Biochemist: What is the target, and where does the binder sit?

Structural biologist: It is an SRPBCC family protein from Pseudomonadota, possibly a single domain of it. The site combines a helical stretch near the C-terminus with neighbouring loops and strands.

Biochemist: Here is the target sequence: MTEVIASGIIDADPETVWAGLRDFSGPARWVRNIATSEIEGNQAGDQVSAIRRLVFDNGNELRERLIALSDHDRYFRYAVLPTEKLPISDYNGKVQVIPVVEGNRSLVHWCGNFSVSEAEQDEVCAWVRGIYQRDIEDMQAYFARS

The starting binder is an antibody Fv: VH: EVQLVESGGGLIQPGGSLRLSCVVSGFTISKYGMSWIRQAPGKGLEWVSVIYVADKIYYADSVKGRFTISRDSSQNTLYLQMNSLRAEDTAVYYCARIDNSEAAWGQGTLVTVSS VL: DIQMTQSPSPLSASVGDRVTITCQASQDIYGYFNWYQQKPGKAPKLLIHDTFMKLAGVPSRFSGSGSGTDFTFTISSLQPEDIATYYCQQIYDDPGTFGGGTKVEIK

How do they meet?

Structural biologist: All structures and outcomes here are computed, not measured. H: and L: mark the binder's heavy and light chains, target residues have no prefix, and numbering runs sequentially along each chain. The heavy chain mainly covers the loop around Asp57 and Asn58. The light chain lies along the helix from Glu123 to Glu137 and also reaches Arg32.

Biochemist: The first trial is H:Y32F. What happens?

Structural biologist: It comes out level with the starting design in the prediction, so the start remains the current lead. In CDR-H1, H:Phe32 rests against Asn58 and Gly59 as the tyrosine does, suggesting that the hydroxyl adds little. H:Gly33 gains a backbone hydrogen bond to Asp57, without evident benefit.

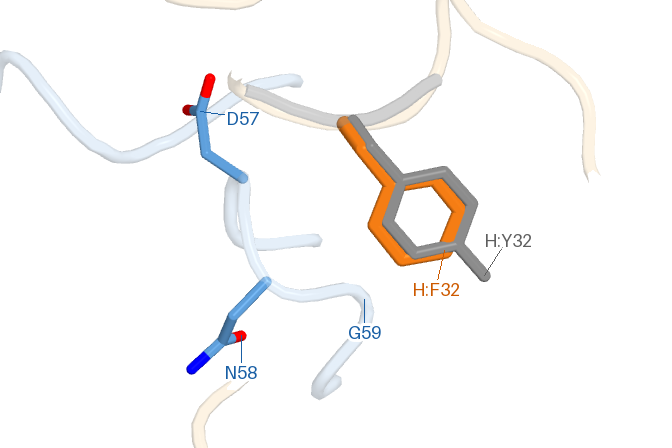
H:Y32F near Asp57, Asn58 and Gly59, with the old side chain gray, the new one orange and target residues blue. The close-ups each come from a single predicted structure, whose polar contacts are dashed; the text goes by what most predictions agree on, which may be fewer bonds.

Biochemist: What about L:I91W?

Structural biologist: Predicted affinity is about the same, and the mutation is not kept. Either residue at this CDR-L3 position hydrogen-bonds to Arg134 through its backbone, which may be why the side chain matters little.

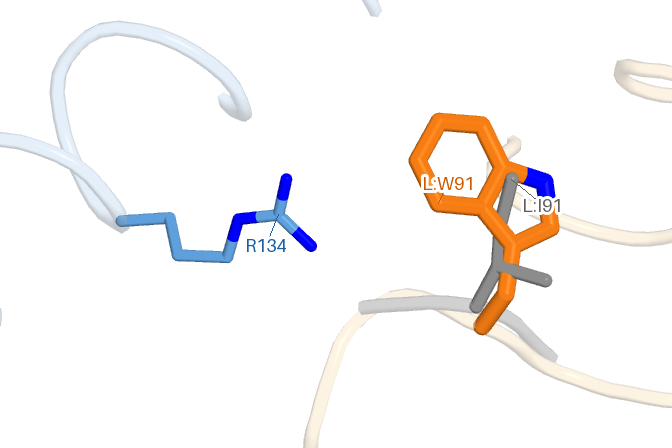
L:I91W beside the target's Arg134.

Biochemist: And L:M53F?

Structural biologist: It ties with the current lead in silico, so methionine stays. L:Met53 in CDR-L2 lies against Pro87. Phenylalanine keeps that contact and also reaches Trp127, with no apparent payoff in this design.

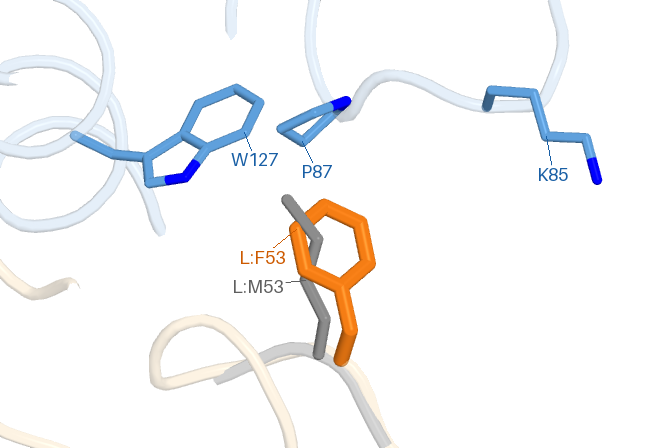
L:M53F with Lys85, Pro87 and Trp127.

Biochemist: How does H:Y52D fare?

Structural biologist: It comes out far behind in the prediction. H:Tyr52 in CDR-H2 contacts Arg32, Asn33 and Asp57 and hydrogen-bonds to Arg134, whereas the variant cannot be placed reliably. Plausibly, losing the ring and bringing a negative charge near Asp57 both hurt.

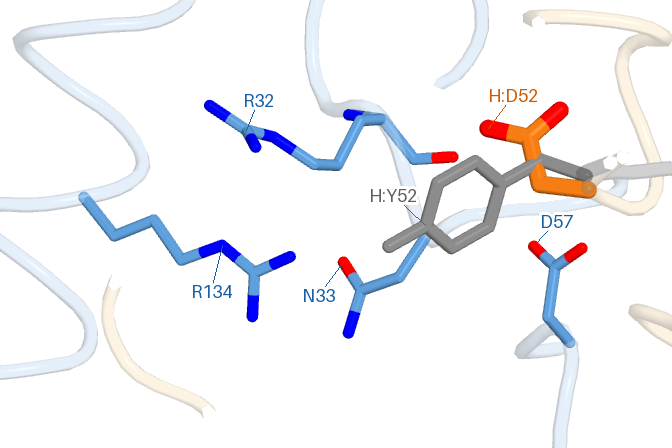
H:Y52D laid onto the earlier design's pose, with Arg32, Asn33, Asp57 and Arg134.

Biochemist: What does L:Y30H do?

Structural biologist: It underperforms the current lead in silico. L:Tyr30 in CDR-L1 spans Arg129, Gly130 and Gln133, while histidine reaches only Gly130. Glycine leaves a flat patch on a helix, which a larger, less polar ring probably covers better.

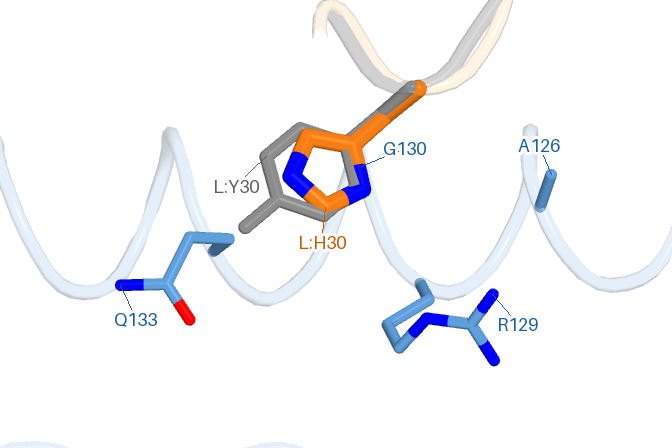
L:Y30H with Ala126, Arg129, Gly130 and Gln133.

Biochemist: And L:Y30F, at the same position?

Structural biologist: No real change in affinity is expected, and tyrosine stays. Phenylalanine preserves the contacts with Arg129, Gly130 and Gln133, so the ring seems to matter more than the hydroxyl here. The extra bond from H:Gly33 to Asp57 appears again.

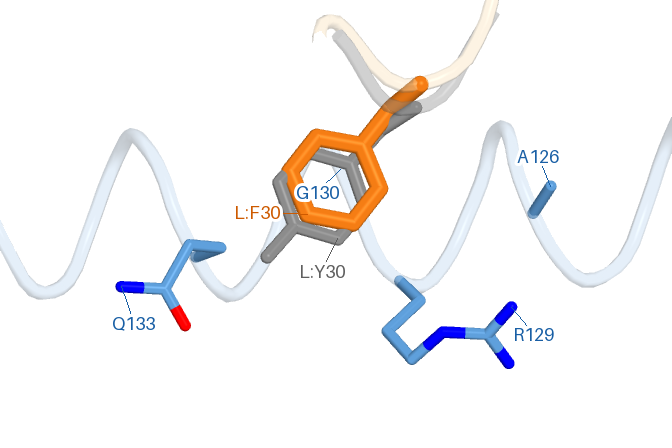
L:Y30F beside Arg129, Gly130 and Gln133.

Biochemist: What comes of H:V53S + L:Y30R?

Structural biologist: The pair is expected to reduce affinity sharply. In the current lead, H:Val53 of CDR-H2 nestles against Ala35 and Asp57, with a backbone hydrogen bond to the latter, and L:Tyr30 covers the helix. The variant has no dependable binding geometry. Both mutations give up nonpolar surface, but neither can be blamed alone.

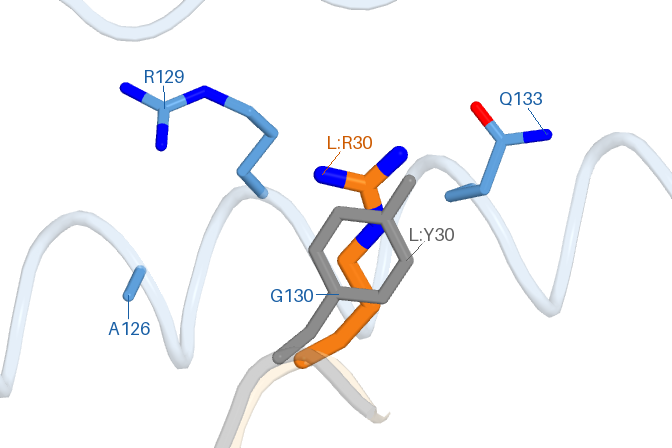
L:Y30R laid onto the earlier design's pose, near Arg129, Gly130 and Gln133.

Biochemist: How about L:Y30N?

Structural biologist: It falls far behind in the prediction. Its placement is too uncertain to say what replaces the tyrosine's contacts. Still, phenylalanine matches tyrosine, histidine trails and small, polar asparagine trails badly, which suggests that the patch around Gly130 wants a broad hydrophobic ring.

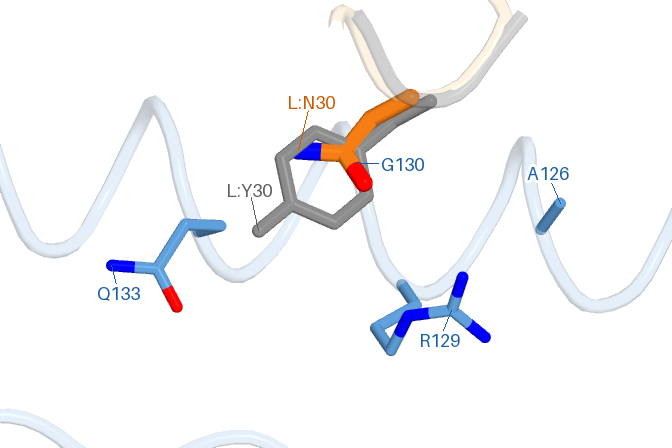
L:Y30N with Ala126, Arg129, Gly130 and Gln133.

Biochemist: What happens with H:D99F?

Structural biologist: It performs on a par with the current lead in silico and is not adopted. H:Asp99 in CDR-H3 only grazes Asn58, and so does phenylalanine. The ring apparently finds nothing to bury itself against.

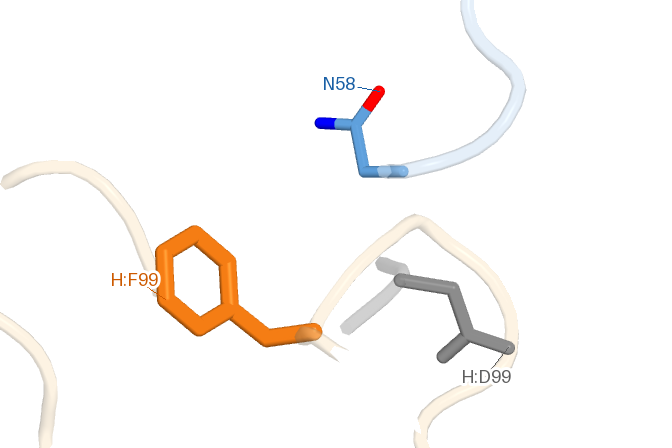
H:D99F near the target's Asn58.

Biochemist: And next door, H:N100H?

Structural biologist: The prediction is again about even, so the current lead stands. H:Asn100 brushes Asn58 and Asn60, and histidine brushes only Asn58. Both seem too peripheral to matter much.

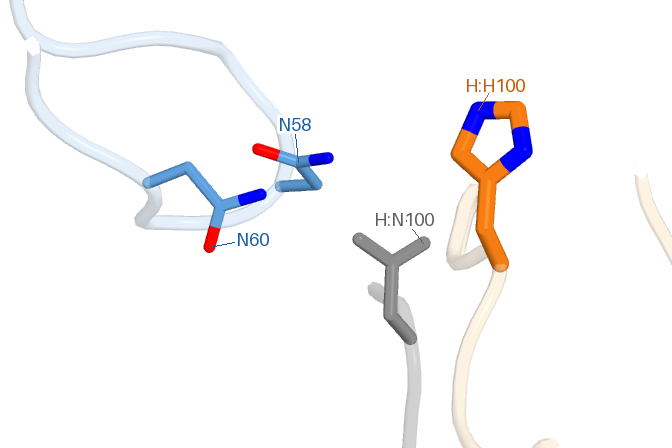
H:N100H with Asn58 and Asn60.

Biochemist: What does H:Y52F do?

Structural biologist: It comes out far ahead in the prediction and becomes the current lead. The tyrosine's hydrogen bond to Arg134 goes, as does its packing with Arg32 and Asn33, leaving the ring against Asp57. The binder also shifts. H:Gly33 switches its main-chain partner from Asp57 to Asn58, H:Val53 pairs backbone to backbone with Asp57, and H:Lys56 hydrogen-bonds to the backbone of Arg32. Meanwhile H:Tyr32 eases off Asn58, and H:Val53 leaves Ala35. My inference is that dropping the hydroxyl while keeping the ring, which aspartate lacks, lets the heavy chain settle better on the target loop.

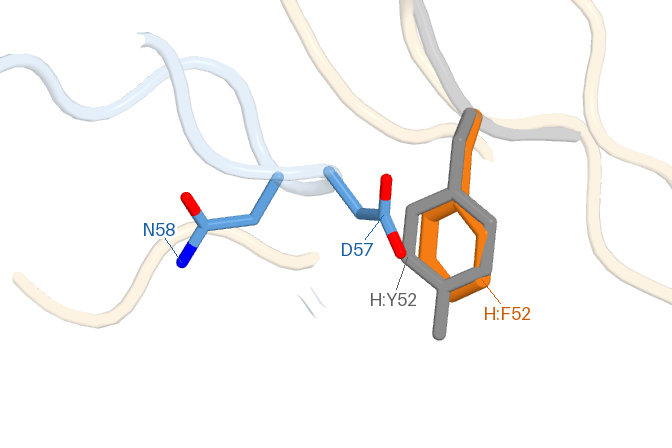
H:Y52F near Asp57 and Asn58, with the old binder laid onto the new pose.

Biochemist: On that background, what about H:Y32L?

Structural biologist: It underperforms heavily in silico. H:Tyr32 now only skims Asn58, while leucine sits closely against it, so the contacts do not explain the loss. Since phenylalanine is tolerated in the starting design, an aromatic ring may help shape CDR-H1.

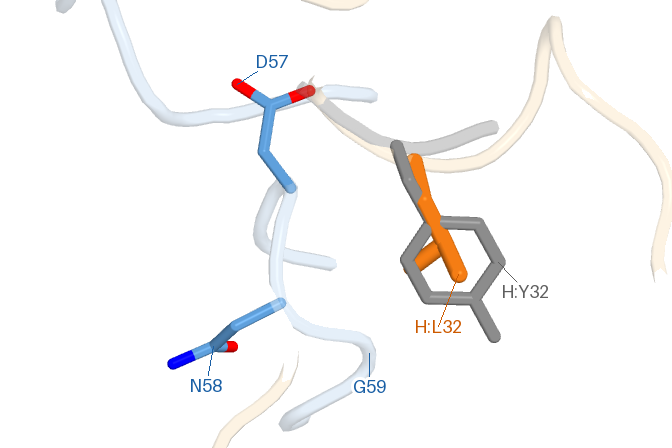
H:Y32L near Asp57, Asn58 and Gly59, with the old binder laid onto the new pose.

Biochemist: And L:D50Y?

Structural biologist: That mutation is expected to reduce affinity greatly. L:Asp50 in CDR-L2 lies against Trp127, as does the tyrosine. Elsewhere, H:Ile98 gains contact with Asn58 and L:Tyr30 loses its packing with Glu137. These changes hardly account for so large a drop, though the bulkier residue may disturb the fit along the helix.

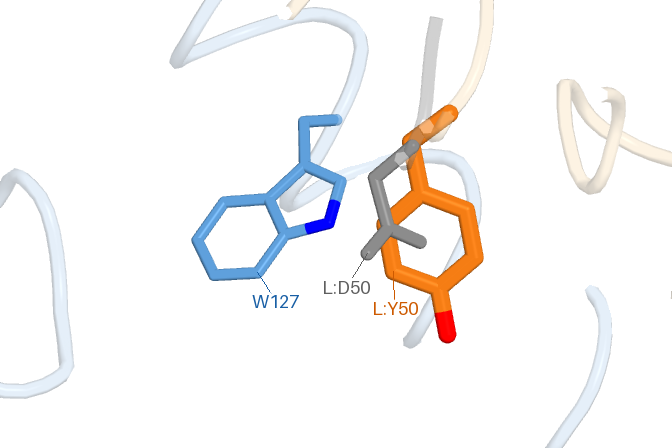
L:D50Y beside the target's Trp127.

Biochemist: How does H:D99N + L:Y92K fare?

Structural biologist: It outperforms the current lead in silico, and both mutations carry forward. Where H:Asp99 hardly reaches Asn58 and Asn60, H:Asn99 hydrogen-bonds to the Asn58 backbone and to Asn60. An amide can donate hydrogen bonds, which a carboxylate cannot.

In CDR-L3, L:Tyr92 leans on Arg134 and hydrogen-bonds to Glu137. L:Lys92 gives up that packing, keeps the backbone bond to Arg134, adds another to Arg32 and forms a salt bridge with Glu137. Its charge does sit close to the positive Arg32. Either mutation, or both, could supply the gain.

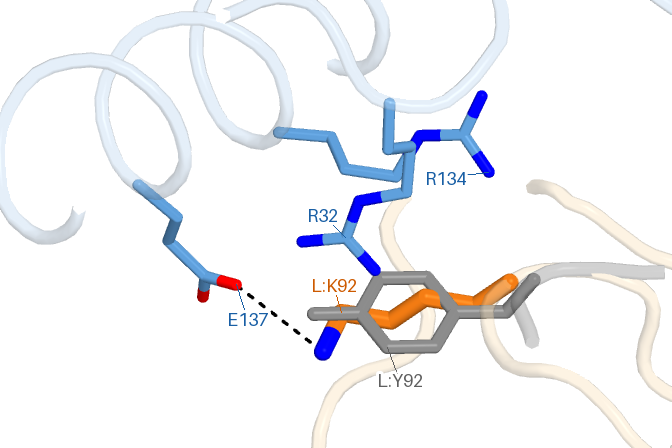
L:Y92K with Arg32, Arg134 and Glu137.

Biochemist: What does L:M53F do in this setting?

Structural biologist: It is expected to enhance affinity, and it joins the current lead. L:Met53 here contacts Pro87 and Trp127, whereas phenylalanine settles against Val124 and Trp127, a hydrophobic patch suited to a ring. Neighbouring L:Phe52 trades Val124 for Ala126, L:Tyr30 loses packing with Glu137, and L:Asp93 approaches that like-charged residue. The same mutation is neutral in the starting design, so the intervening changes probably bring the patch within reach.

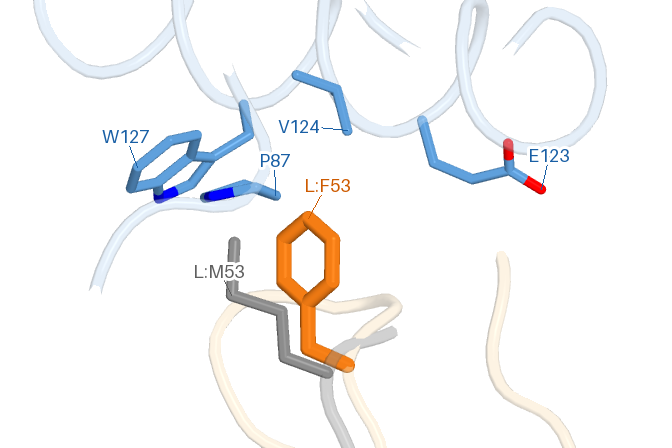
L:M53F with Pro87, Glu123, Val124 and Trp127.

Biochemist: And L:D50L + L:F52W?

Structural biologist: The prediction puts it far behind the current lead. L:Leu50 still meets Trp127, and L:Trp52 meets Glu123 and Ala126 just as phenylalanine does, so the contacts offer no explanation. The L:D50Y result makes losing the aspartate a suspect, but the larger tryptophan could also be responsible.

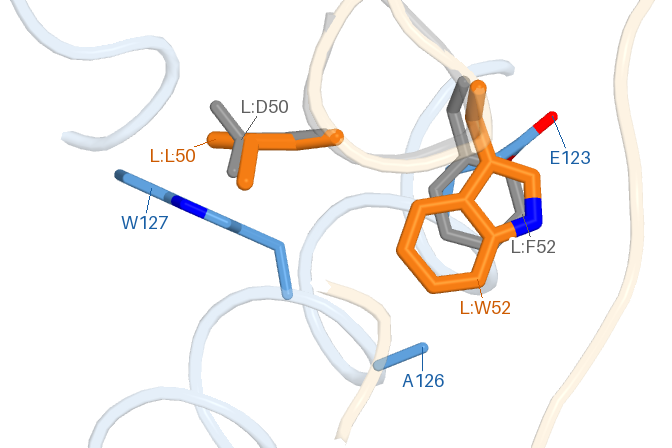
L:D50L + L:F52W with Glu123, Ala126 and Trp127.

Biochemist: Which design is best overall?

Structural biologist: The one carrying H:Y52F + H:D99N + L:M53F + L:Y92K. It comes out far ahead of the start in the prediction, and its interface is modelled with confidence.

Its sequence is: VH: EVQLVESGGGLIQPGGSLRLSCVVSGFTISKYGMSWIRQAPGKGLEWVSVIFVADKIYYADSVKGRFTISRDSSQNTLYLQMNSLRAEDTAVYYCARINNSEAAWGQGTLVTVSS VL: DIQMTQSPSPLSASVGDRVTITCQASQDIYGYFNWYQQKPGKAPKLLIHDTFFKLAGVPSRFSGSGSGTDFTFTISSLQPEDIATYYCQQIKDDPGTFGGGTKVEIK

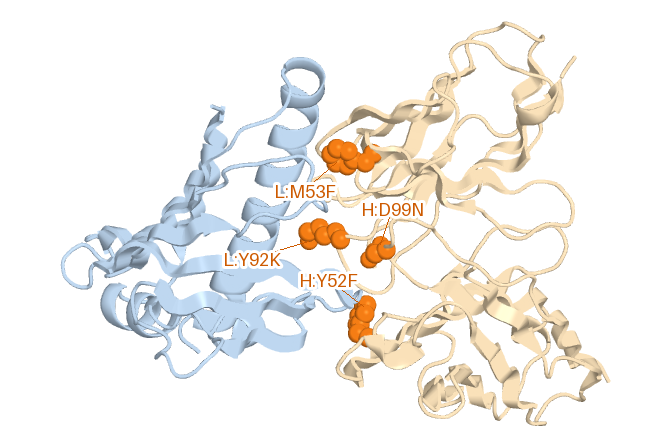
The whole final complex, with the target pale blue, the binder pale orange and side chains that differ from the start as orange spheres.

Biochemist: So what does this target want from a binder?

Structural biologist: At Asp57, the predictions favor a ring without a hydroxyl at H:Phe52, main-chain hydrogen bonds from H:Gly33 and H:Val53, and a salt bridge from H:Lys56. Along the helix they favor aromatic cover: L:Tyr30 over Gly130, L:Tyr32 against Arg134, L:Phe52 by Glu123 and Ala126, and L:Phe53 on Val124 and Trp127.

The backbones of L:Ile91 and L:Lys92 hold Arg134, while salt bridges join L:Lys92 to Glu137 and L:Asp93 to Arg32. That lysine is supported only as a pair with H:Asn99, whose hydrogen bonds are not evident in the final model.

The predictions argue against smaller polar residues in place of L:Tyr30, aspartate in place of H:Phe52, leucine in place of H:Tyr32, and probably bulky, uncharged replacements for L:Asp50. They favor a close fit across both loop and helix, which an added contact alone does not guarantee.